# Mutating an antibody Fv against a DUF5615 family PIN-like protein

The target is a DUF5615 family PIN-like protein from *Phenylobacterium* sp., possibly one domain of the full protein. Its site spans helices, strands and loops, mixing acidic side chains with hydrophobic patches.

Target sequence: MRFLVDESCSRAIADALAGAGHDLLVTSATMPGASDRELADLAVDQDRIVVSENFDFGELAVRDRVPIPGVILLQVASPRMAERVARLLAALDNLGDGTRDYLTIVEQSRIRRRRLR

Starting antibody: VH: EVQLVESGGGLVQPGGSLRLSCAASGYRFSVSPMNWVRQAPGKGLEWVGMILPRNGDTRYNQKFKDRFTISVDKSKNTLYLQMNSLRAEDTAVYYCARGLGSYRGVYFDYWGQGTLVTVSS VL: DIQMTQSPSSLSASVGDRVTITCRASKTIDFALAWYQQKPGKAPKLLIYSASFLQSGVPSRFSGSGSGTDFTLTISSLQPEDFATYYCQQSDSGPWTFGQGTKVEIK

Here is the predicted structure of the unmutated complex.
């Protein structure tokens, strides 16, 4: 799948997504210090699903109606990075392309979803 | 659709100066790094440098840093290359290109048509 | 600077042929490699990024593989519009550098 991974995500999340063969655009190489709105606009331009730990992307997609292809928010409350990575990868194995056109909130024990359009 | 259009090329004497322009349209100009890449006649491609339009940060191939300056005018969605102290070896087609940083490198997804700079004889 | 060496420098092929072009980096660049196509008088066009990802709008007969120092561009069944010069480009370490090009000509 094609993602935009913002700076709020740990390096381990980006490494795991890349290791699983996903196509990542990363902001630290392209737009260091970019605002959440600028990153949302890039995601629209590149047709990429946003992966972030920053709630502001949910507001941009829902309240501000920025036509982001999809938003995955990571809200896993585990102190162990391996659990956070495993939770994300399991959600993607389950949902795959079903994350397109959704705000998907990945929590420790559940996944919450809201259709964006 | 994304479009990049270079202009300002022409004939210039050694030691002269020239400013190239690249007009961008079809996307949000501030969200993508802009690059200059050149190609001498019958030769390969050479990266000149880049700028982040949002904040004006630049990075140069060190070969050019003393003579070439990259800038933007965000109000006109225009990228510039100021070239000073031009030499015969600077004769090339100059392209502007939009760059993106993937997890696994930087690539140029859209290019302009190029503008020819000829430094006399 | 990282040097990029392409092989062959040129080749002749017929429509329908499988074409393979290689690119070697002077030091490891992991997956930080892109492939471009350039026709005479035109700008380069991105084909492959991150060694193996196909750019949107590029025909599926193009594929890329490799990592580290050795990379390959493959055209599975050459078409008339594929006669061009092909360049690889690394972006692991600045300055970004390109291979010298491989010209694909009609036989």
């Amino acid at each position: 799948m094609r993602f935009l991974v913002d700076e709020s995500c740990s390096r381990a999340i980006a490494d795991a997504l890349a290791g699983a063969g996903h196509d990542l655009l990363v902001t630290s190489a392209t737009m260091p210090g970019a605002s959440d709105r600028e990153l949302a606009d890039l995601a629209v331009d590149q047709d990429r699903i946003v992966v972030s730990e920053n709630f502001d992307f949910g507001e941009l997609a829902v309240r501000d109606r920025v036509p982001i292809p999809g938003v995955i928010l990571l809200q896993v409350a585990s102190p162990r990075m391996a659990e956070r990575v495993a939770r994300l990868l399991a959600a993607l194995d389950n949902l795959g392309d079903g994350t397109r056109d959704y705000l998907t909130i990945v929590e420790q024990s559940r996944i919450r979803r809201r259709r964006l359009r | 659709e994304v479009q990049l259009v270079e202009s300002g090329g022409g004939l210039v004497q050694p030691g002269g100066s020239l400013r190239l322009s690249c007009a961008a349209s079809g996307y949000r100009f501030s969200v993508s790094p802009m690059n200059w890449v050149r190609q001498a006649p019958g030769k390969g491609l050479e990266w000149v440098g880049m700028i982040l339009p949002r904040n004006g940060d630049t990075r140069y191939n060190q070969k050019f840093k003393d003579r070439f300056t990259i800038s933007v005018d965000k109000s006109k969605n225009t990228l510039y290359l100021q070239m000073n102290s031009l030499r015969a070896e600077d004769t090339a087609v100059y392209y502007c290109a939009r760059g993106l940083g993937s997890y696994r490198g930087v690539y140029f997804d859209y290019w302009g048509q190029g503008t020819l700079v000829t430094v006399s004889s | 600077d990282i040097q990029m060496t392409q092989s062959p420098s040129s080749l002749s092929a017929s429509v329908g042929d499988r074409v393979t072009i290689t690119c070697r980096a002077s030091k490891t660049i992991d997956f930080a490699l892109a492939w471009y196509q350039q026709k005479p008088g035109k700008a380069p066009k991105l084909l492959i990024y991150s060694a193996s990802f196909l750019q949107s709008g590029v025909p599926s007969r193009f594929s890329g593989s490799g990592s580290g120092t050795d990379f390959t561009l493959t055209i599975s069944s050459l078409q008339p519009e594929d006669f061009a010069t092909y360049y690889c480009q690394q972006s692991d370490s600045g300055p970004w550098t390109f291979g010298q090009g491989t010209k694909v000509e009609i036989k």

All structures and binding changes come from a structure prediction model and its scoring of the interface, not from experiments. Numbering is sequential along each chain, and antibody residues are marked VH or VL.

At the start, VH R28, R54 and R98 form salt bridges with target D41, E38 and D45, respectively. In CDR-H3, VH G101 and Y103 pair with the backbone of target V26 and L24. VL Y49 and F53 rest against target D23.

## Trial 1: VH R98K + VH L100Y + VL F53W

What happens when a lysine and two larger side chains arrive together?

Prediction: The variant ranks far worse than the start. Originally, VH R98 pairs with target D45, VH L100 touches target L25 and Q46, and VL F53 meets target D23. The variant cannot be placed reliably, and no single mutation can be blamed.

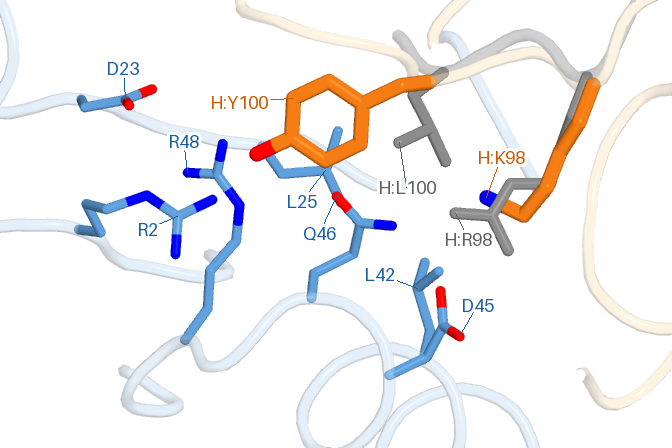
VH L100Y + R98K overlaid on the earlier pose, with old side chains gray, new ones orange and target residues, including L25, D45 and Q46, blue. In every panel, a dashed line is a polar contact in that particular model; a bond that most other predictions lack is treated as absent in the text.

## Trial 2: VH L100Y + G101F + G105K

How does CDR-H3 respond to added bulk?

Prediction: Modelled binding is much weaker. Beforehand, VH G101 hydrogen-bonds through its backbone to target V26 and T30, VH L100 supplies packing, and VH G105 has no steady partner. No dependable pose emerges to show which change matters.

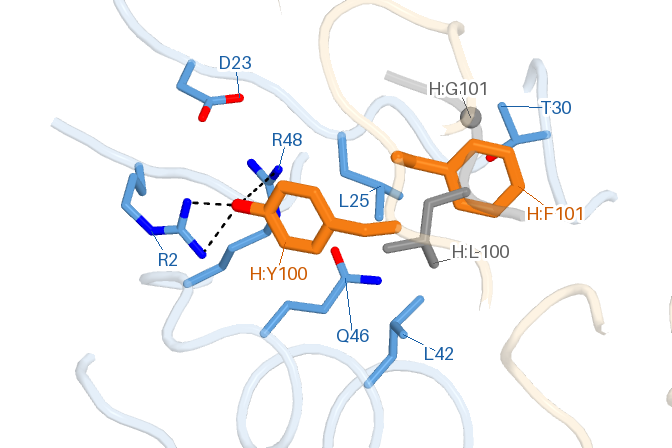
VH L100Y + G101F near target L25, T30 and Q46.

## Trial 3: VH G99V + Y103R + R104N

What follows from rewriting the loop's tip and a nearby glycine?

Prediction: The modelled interface deteriorates sharply. VH Y103 originally lies against target A14, D15, A18, L24 and V26, VH R104 bonds to the target A18 backbone, and VH G99 makes no lasting contact. Losing the broadly packed ring is a plausible cause, but it is not isolated and the new pose is uncertain.

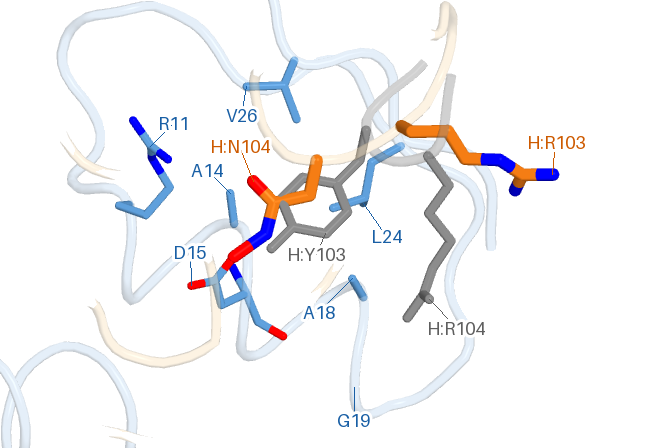
VH Y103R + R104N near target D15, A18 and L24.

## Trial 4: VH V31L

Does a longer hydrophobic side chain matter in CDR-H1?

Prediction: The ranking is essentially unchanged, and the start remains the running best. Leucine keeps valine's contacts with target M31 and E38 but trades L42 for D41. Hydrogen bonds from VH R104 to target A18 and VH D109 to target Q46 disappear, with no evident net cost.

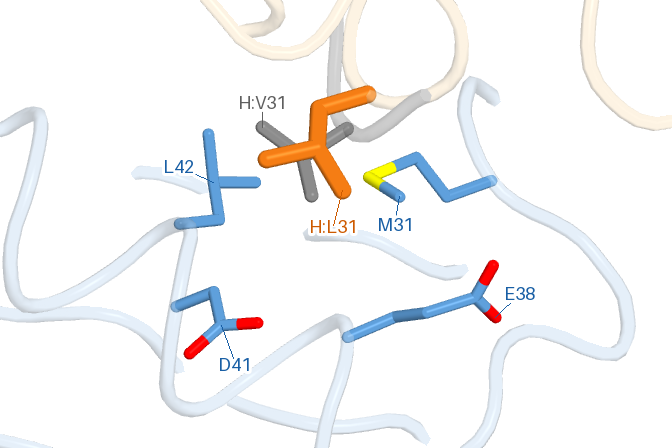
VH V31L among target M31, E38, D41 and L42.

## Trial 5: VH R104P

What does proline do in CDR-H3?

Prediction: This design is far inferior by the score. Arginine's bond to the target A18 backbone is removed, and no reliable pose remains. Since trial 4 loses that bond harmlessly, proline's backbone constraint seems the likelier cause.

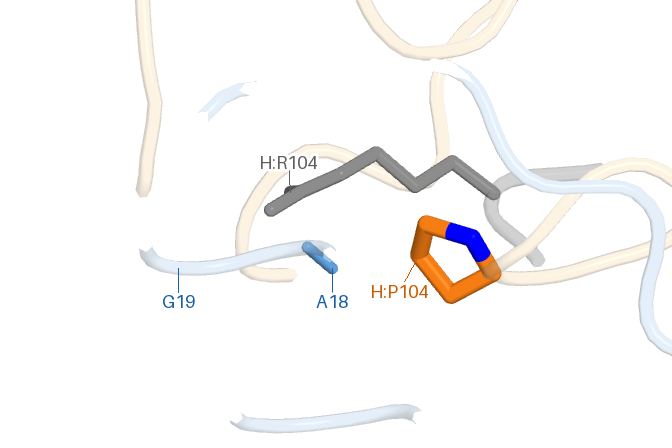
VH R104P beside target A18 and G19.

## Trial 6: VH L100F + S102R + Y103T

What if CDR-H3 gains one ring, loses another and adds a charge?

Prediction: The variant ranks far worse. VH S102 originally only grazes target L24 to V26, between the well-packed VH L100 and Y103. Threonine probably cannot cover tyrosine's patch, though without a trustworthy pose the other mutations remain suspects.

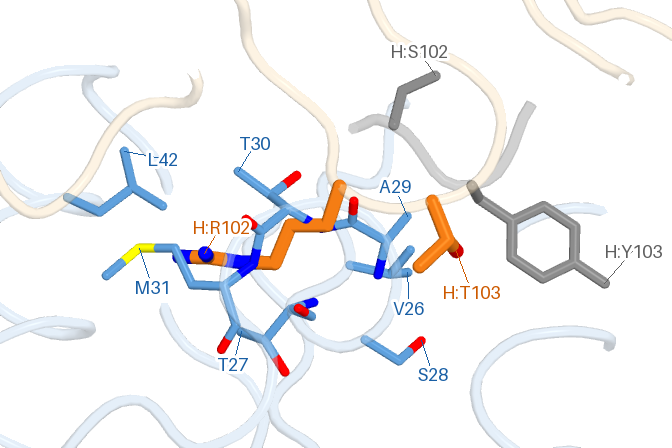
VH Y103T + S102R overlaid on the earlier pose, near target V26, T30 and M31.

## Trial 7: VH S30R

How does a positive charge fare in CDR-H1?

Prediction: Modelled binding is weaker. Serine just brushes target E38. Arginine could in principle pair with that acid, but the variant has no settled pose, so contacts do not explain the decline.

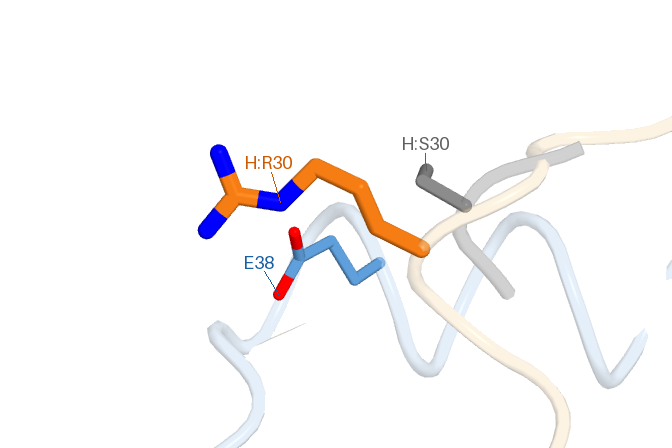
VH S30R beside target E38.

## Trial 8: VH S30R + R54Y + R104G

What if the same mutation accompanies the removal of two other arginines?

Prediction: The modelled interface improves, making this the running best. VH R30 takes over the salt bridge to target E38 from VH R54. VH Y54 lies against target M31, A34 and E38 and hydrogen-bonds to the backbone of M31 and P32. VH G104 gives up the bond to target A18.

Elsewhere, target D45 loses its salt bridge with VH R98 but gains a bond to the VH R28 backbone. VH R30 may benefit from no longer competing for the same acid, although this trial cannot apportion credit.

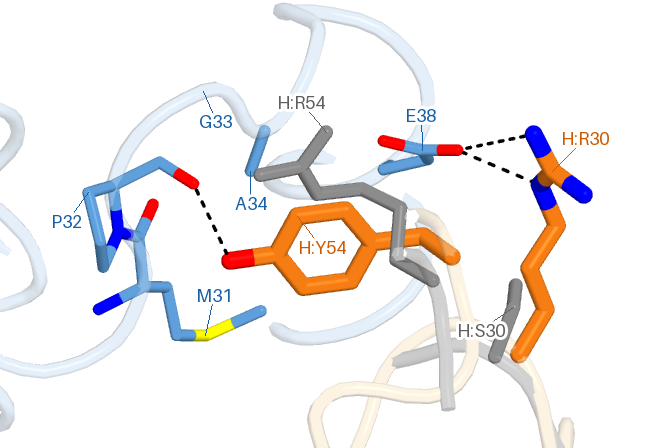
VH R54Y + S30R near target M31, P32, A34 and E38.

## Trial 9: VH R98K + VL F53Y

How do two conservative mutations affect the new running best?

Prediction: The antibody is predicted to bind much more weakly. VH R98 only skims target Q46 beforehand, while VL F53 leans on target H22 and D23. With the new placement uncertain, these contacts do not explain so large a drop.

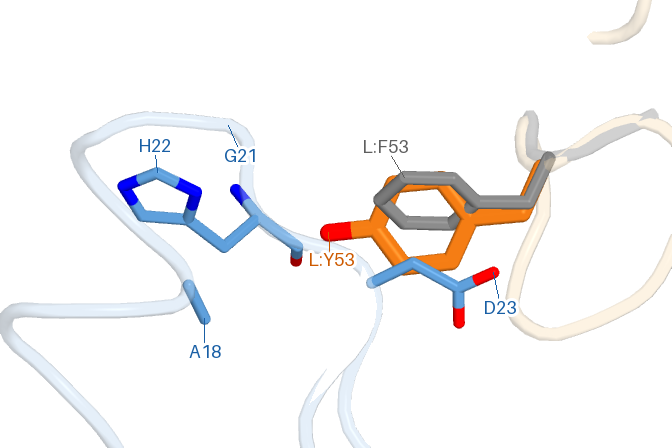
VL F53Y overlaid on the earlier pose, near target H22 and D23.

## Trial 10: VH R30S + Y54G + G101N

What comes of shrinking two side chains and replacing a glycine?

Prediction: The design ranks far worse. It lacks the VH R30 charge and VH Y54 ring that engage target E38 and its surroundings, which may explain why no convincing pose appears. The effect of replacing VH G101, previously paired with target V26, cannot be separated.

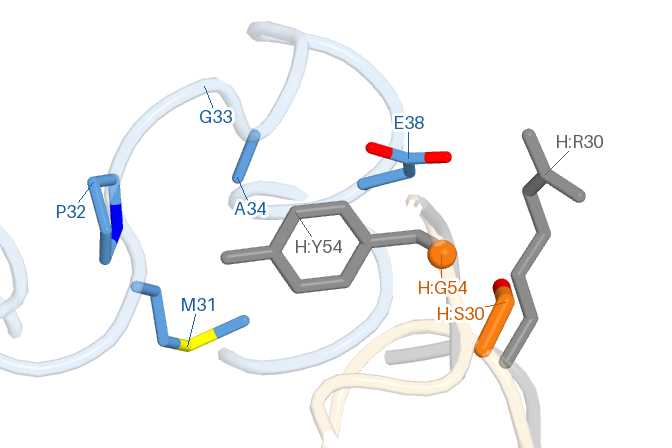
VH Y54G + R30S overlaid on the earlier pose, near target M31, P32 and E38.

## Trial 11: VH T58I + G101F

What do two more hydrophobic side chains bring?

Prediction: The variant is superior by the score and becomes the running best. The pose shifts: instead of glycine's bond to target V26, VH F101 packs against target L25 and T30 and makes backbone hydrogen bonds to target Q46 and R48. VH Y27 and S32 gain contact with target D45, while VH Y103 loses its bond to target D15.

VH position 58 has no steady contact before or after, so the ring covering a hydrophobic patch is the likelier, though unproven, contributor.

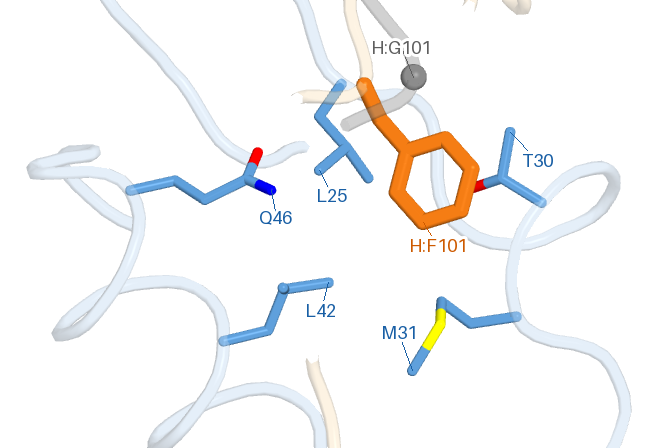
VH G101F near target L25, T30 and Q46, with the old binder overlaid on the new pose.

## Trial 12: VH R98Y

What does an aromatic ring do at the base of CDR-H3?

Prediction: The modelled interface deteriorates greatly. In the running best, VH R98 hydrogen-bonds to the target D45 backbone; with tyrosine, no credible pose forms. Arginine's reach, or its support of the loop, may be hard to replace.

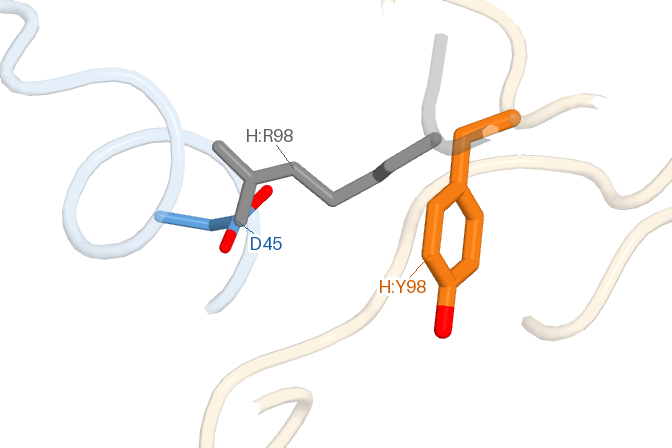
VH R98Y beside target D45.

## Trial 13: VL S52K

Does a lysine in CDR-L2 change anything?

Prediction: The antibody is predicted to bind more tightly, and the mutation is kept. Neither serine nor lysine steadily touches the target, so contacts offer no explanation. Longer-range attraction to the acidic site is one possibility.

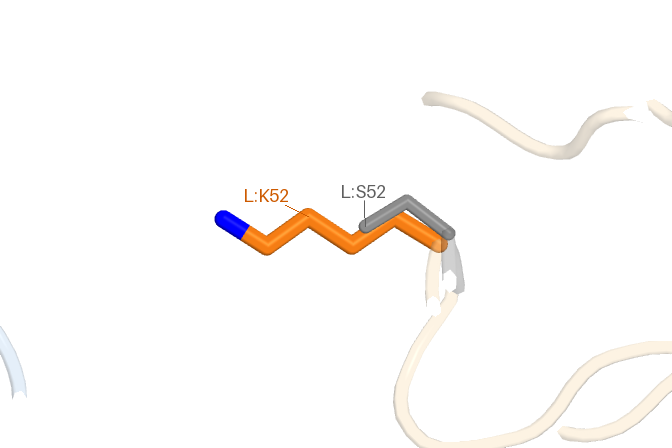
VL S52K, with no target residue close enough to draw.

## Trial 14: VH L100Y + VL A32D + VL S91A

How does this tyrosine fare alongside two VL mutations?

Prediction: The variant is far inferior by the score. VH Y100 keeps leucine's contact with target Q46 and adds hydrogen bonds to target R2 and R48. However, VH R28, F101 and Y103 lose bonds to target D45, R48 and H22, respectively, though VH Y103 gains one to target V26.

Tyrosine may unsettle its neighbors, but the VL mutations, neither in steady contact, could also act indirectly.

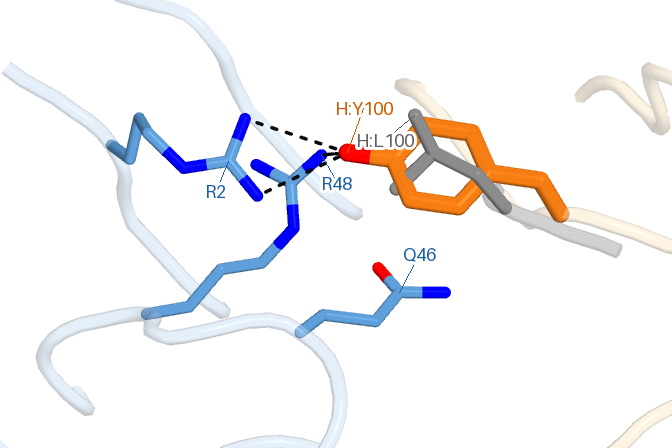
VH L100Y near target R2, Q46 and R48.

## What the target wants

The overall best comes from trial 13 and carries VH S30R + R54Y + T58I + G101F + R104G with VL S52K. It ranks far better than the start, with moderate confidence in its predicted interface.

Final antibody: VH: EVQLVESGGGLVQPGGSLRLSCAASGYRFRVSPMNWVRQAPGKGLEWVGMILPYNGDIRYNQKFKDRFTISVDKSKNTLYLQMNSLRAEDTAVYYCARGLFSYGGVYFDYWGQGTLVTVSS VL: DIQMTQSPSSLSASVGDRVTITCRASKTIDFALAWYQQKPGKAPKLLIYSAKFLQSGVPSRFSGSGSGTDFTLTISSLQPEDFATYYCQQSDSGPWTFGQGTKVEIK

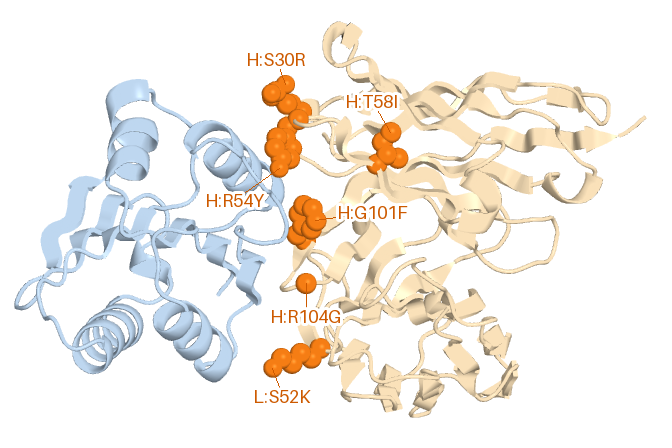
The final complex, with the target pale blue, the binder pale orange and mutated side chains as orange spheres.

The predictions favor arginines at VH 28 and 30 facing target D41 and E38, the latter when accompanied by VH Y54 and G104. They also favor aromatic packing: VH Y54 on target M31 and A34, VH F101 on target L25 and T30, VH Y103 on target A18 and L24, and VL Y49 and F53 around target D23. Valine or leucine suits VH 31, and lysine is preferred at VL 52.

They argue against tyrosine at VH 98 and proline at VH 104. Lysine at VH 98, aromatics in place of VH L100, and replacements of VH Y103 or VL F53 also look risky, although that evidence comes only from combined mutations.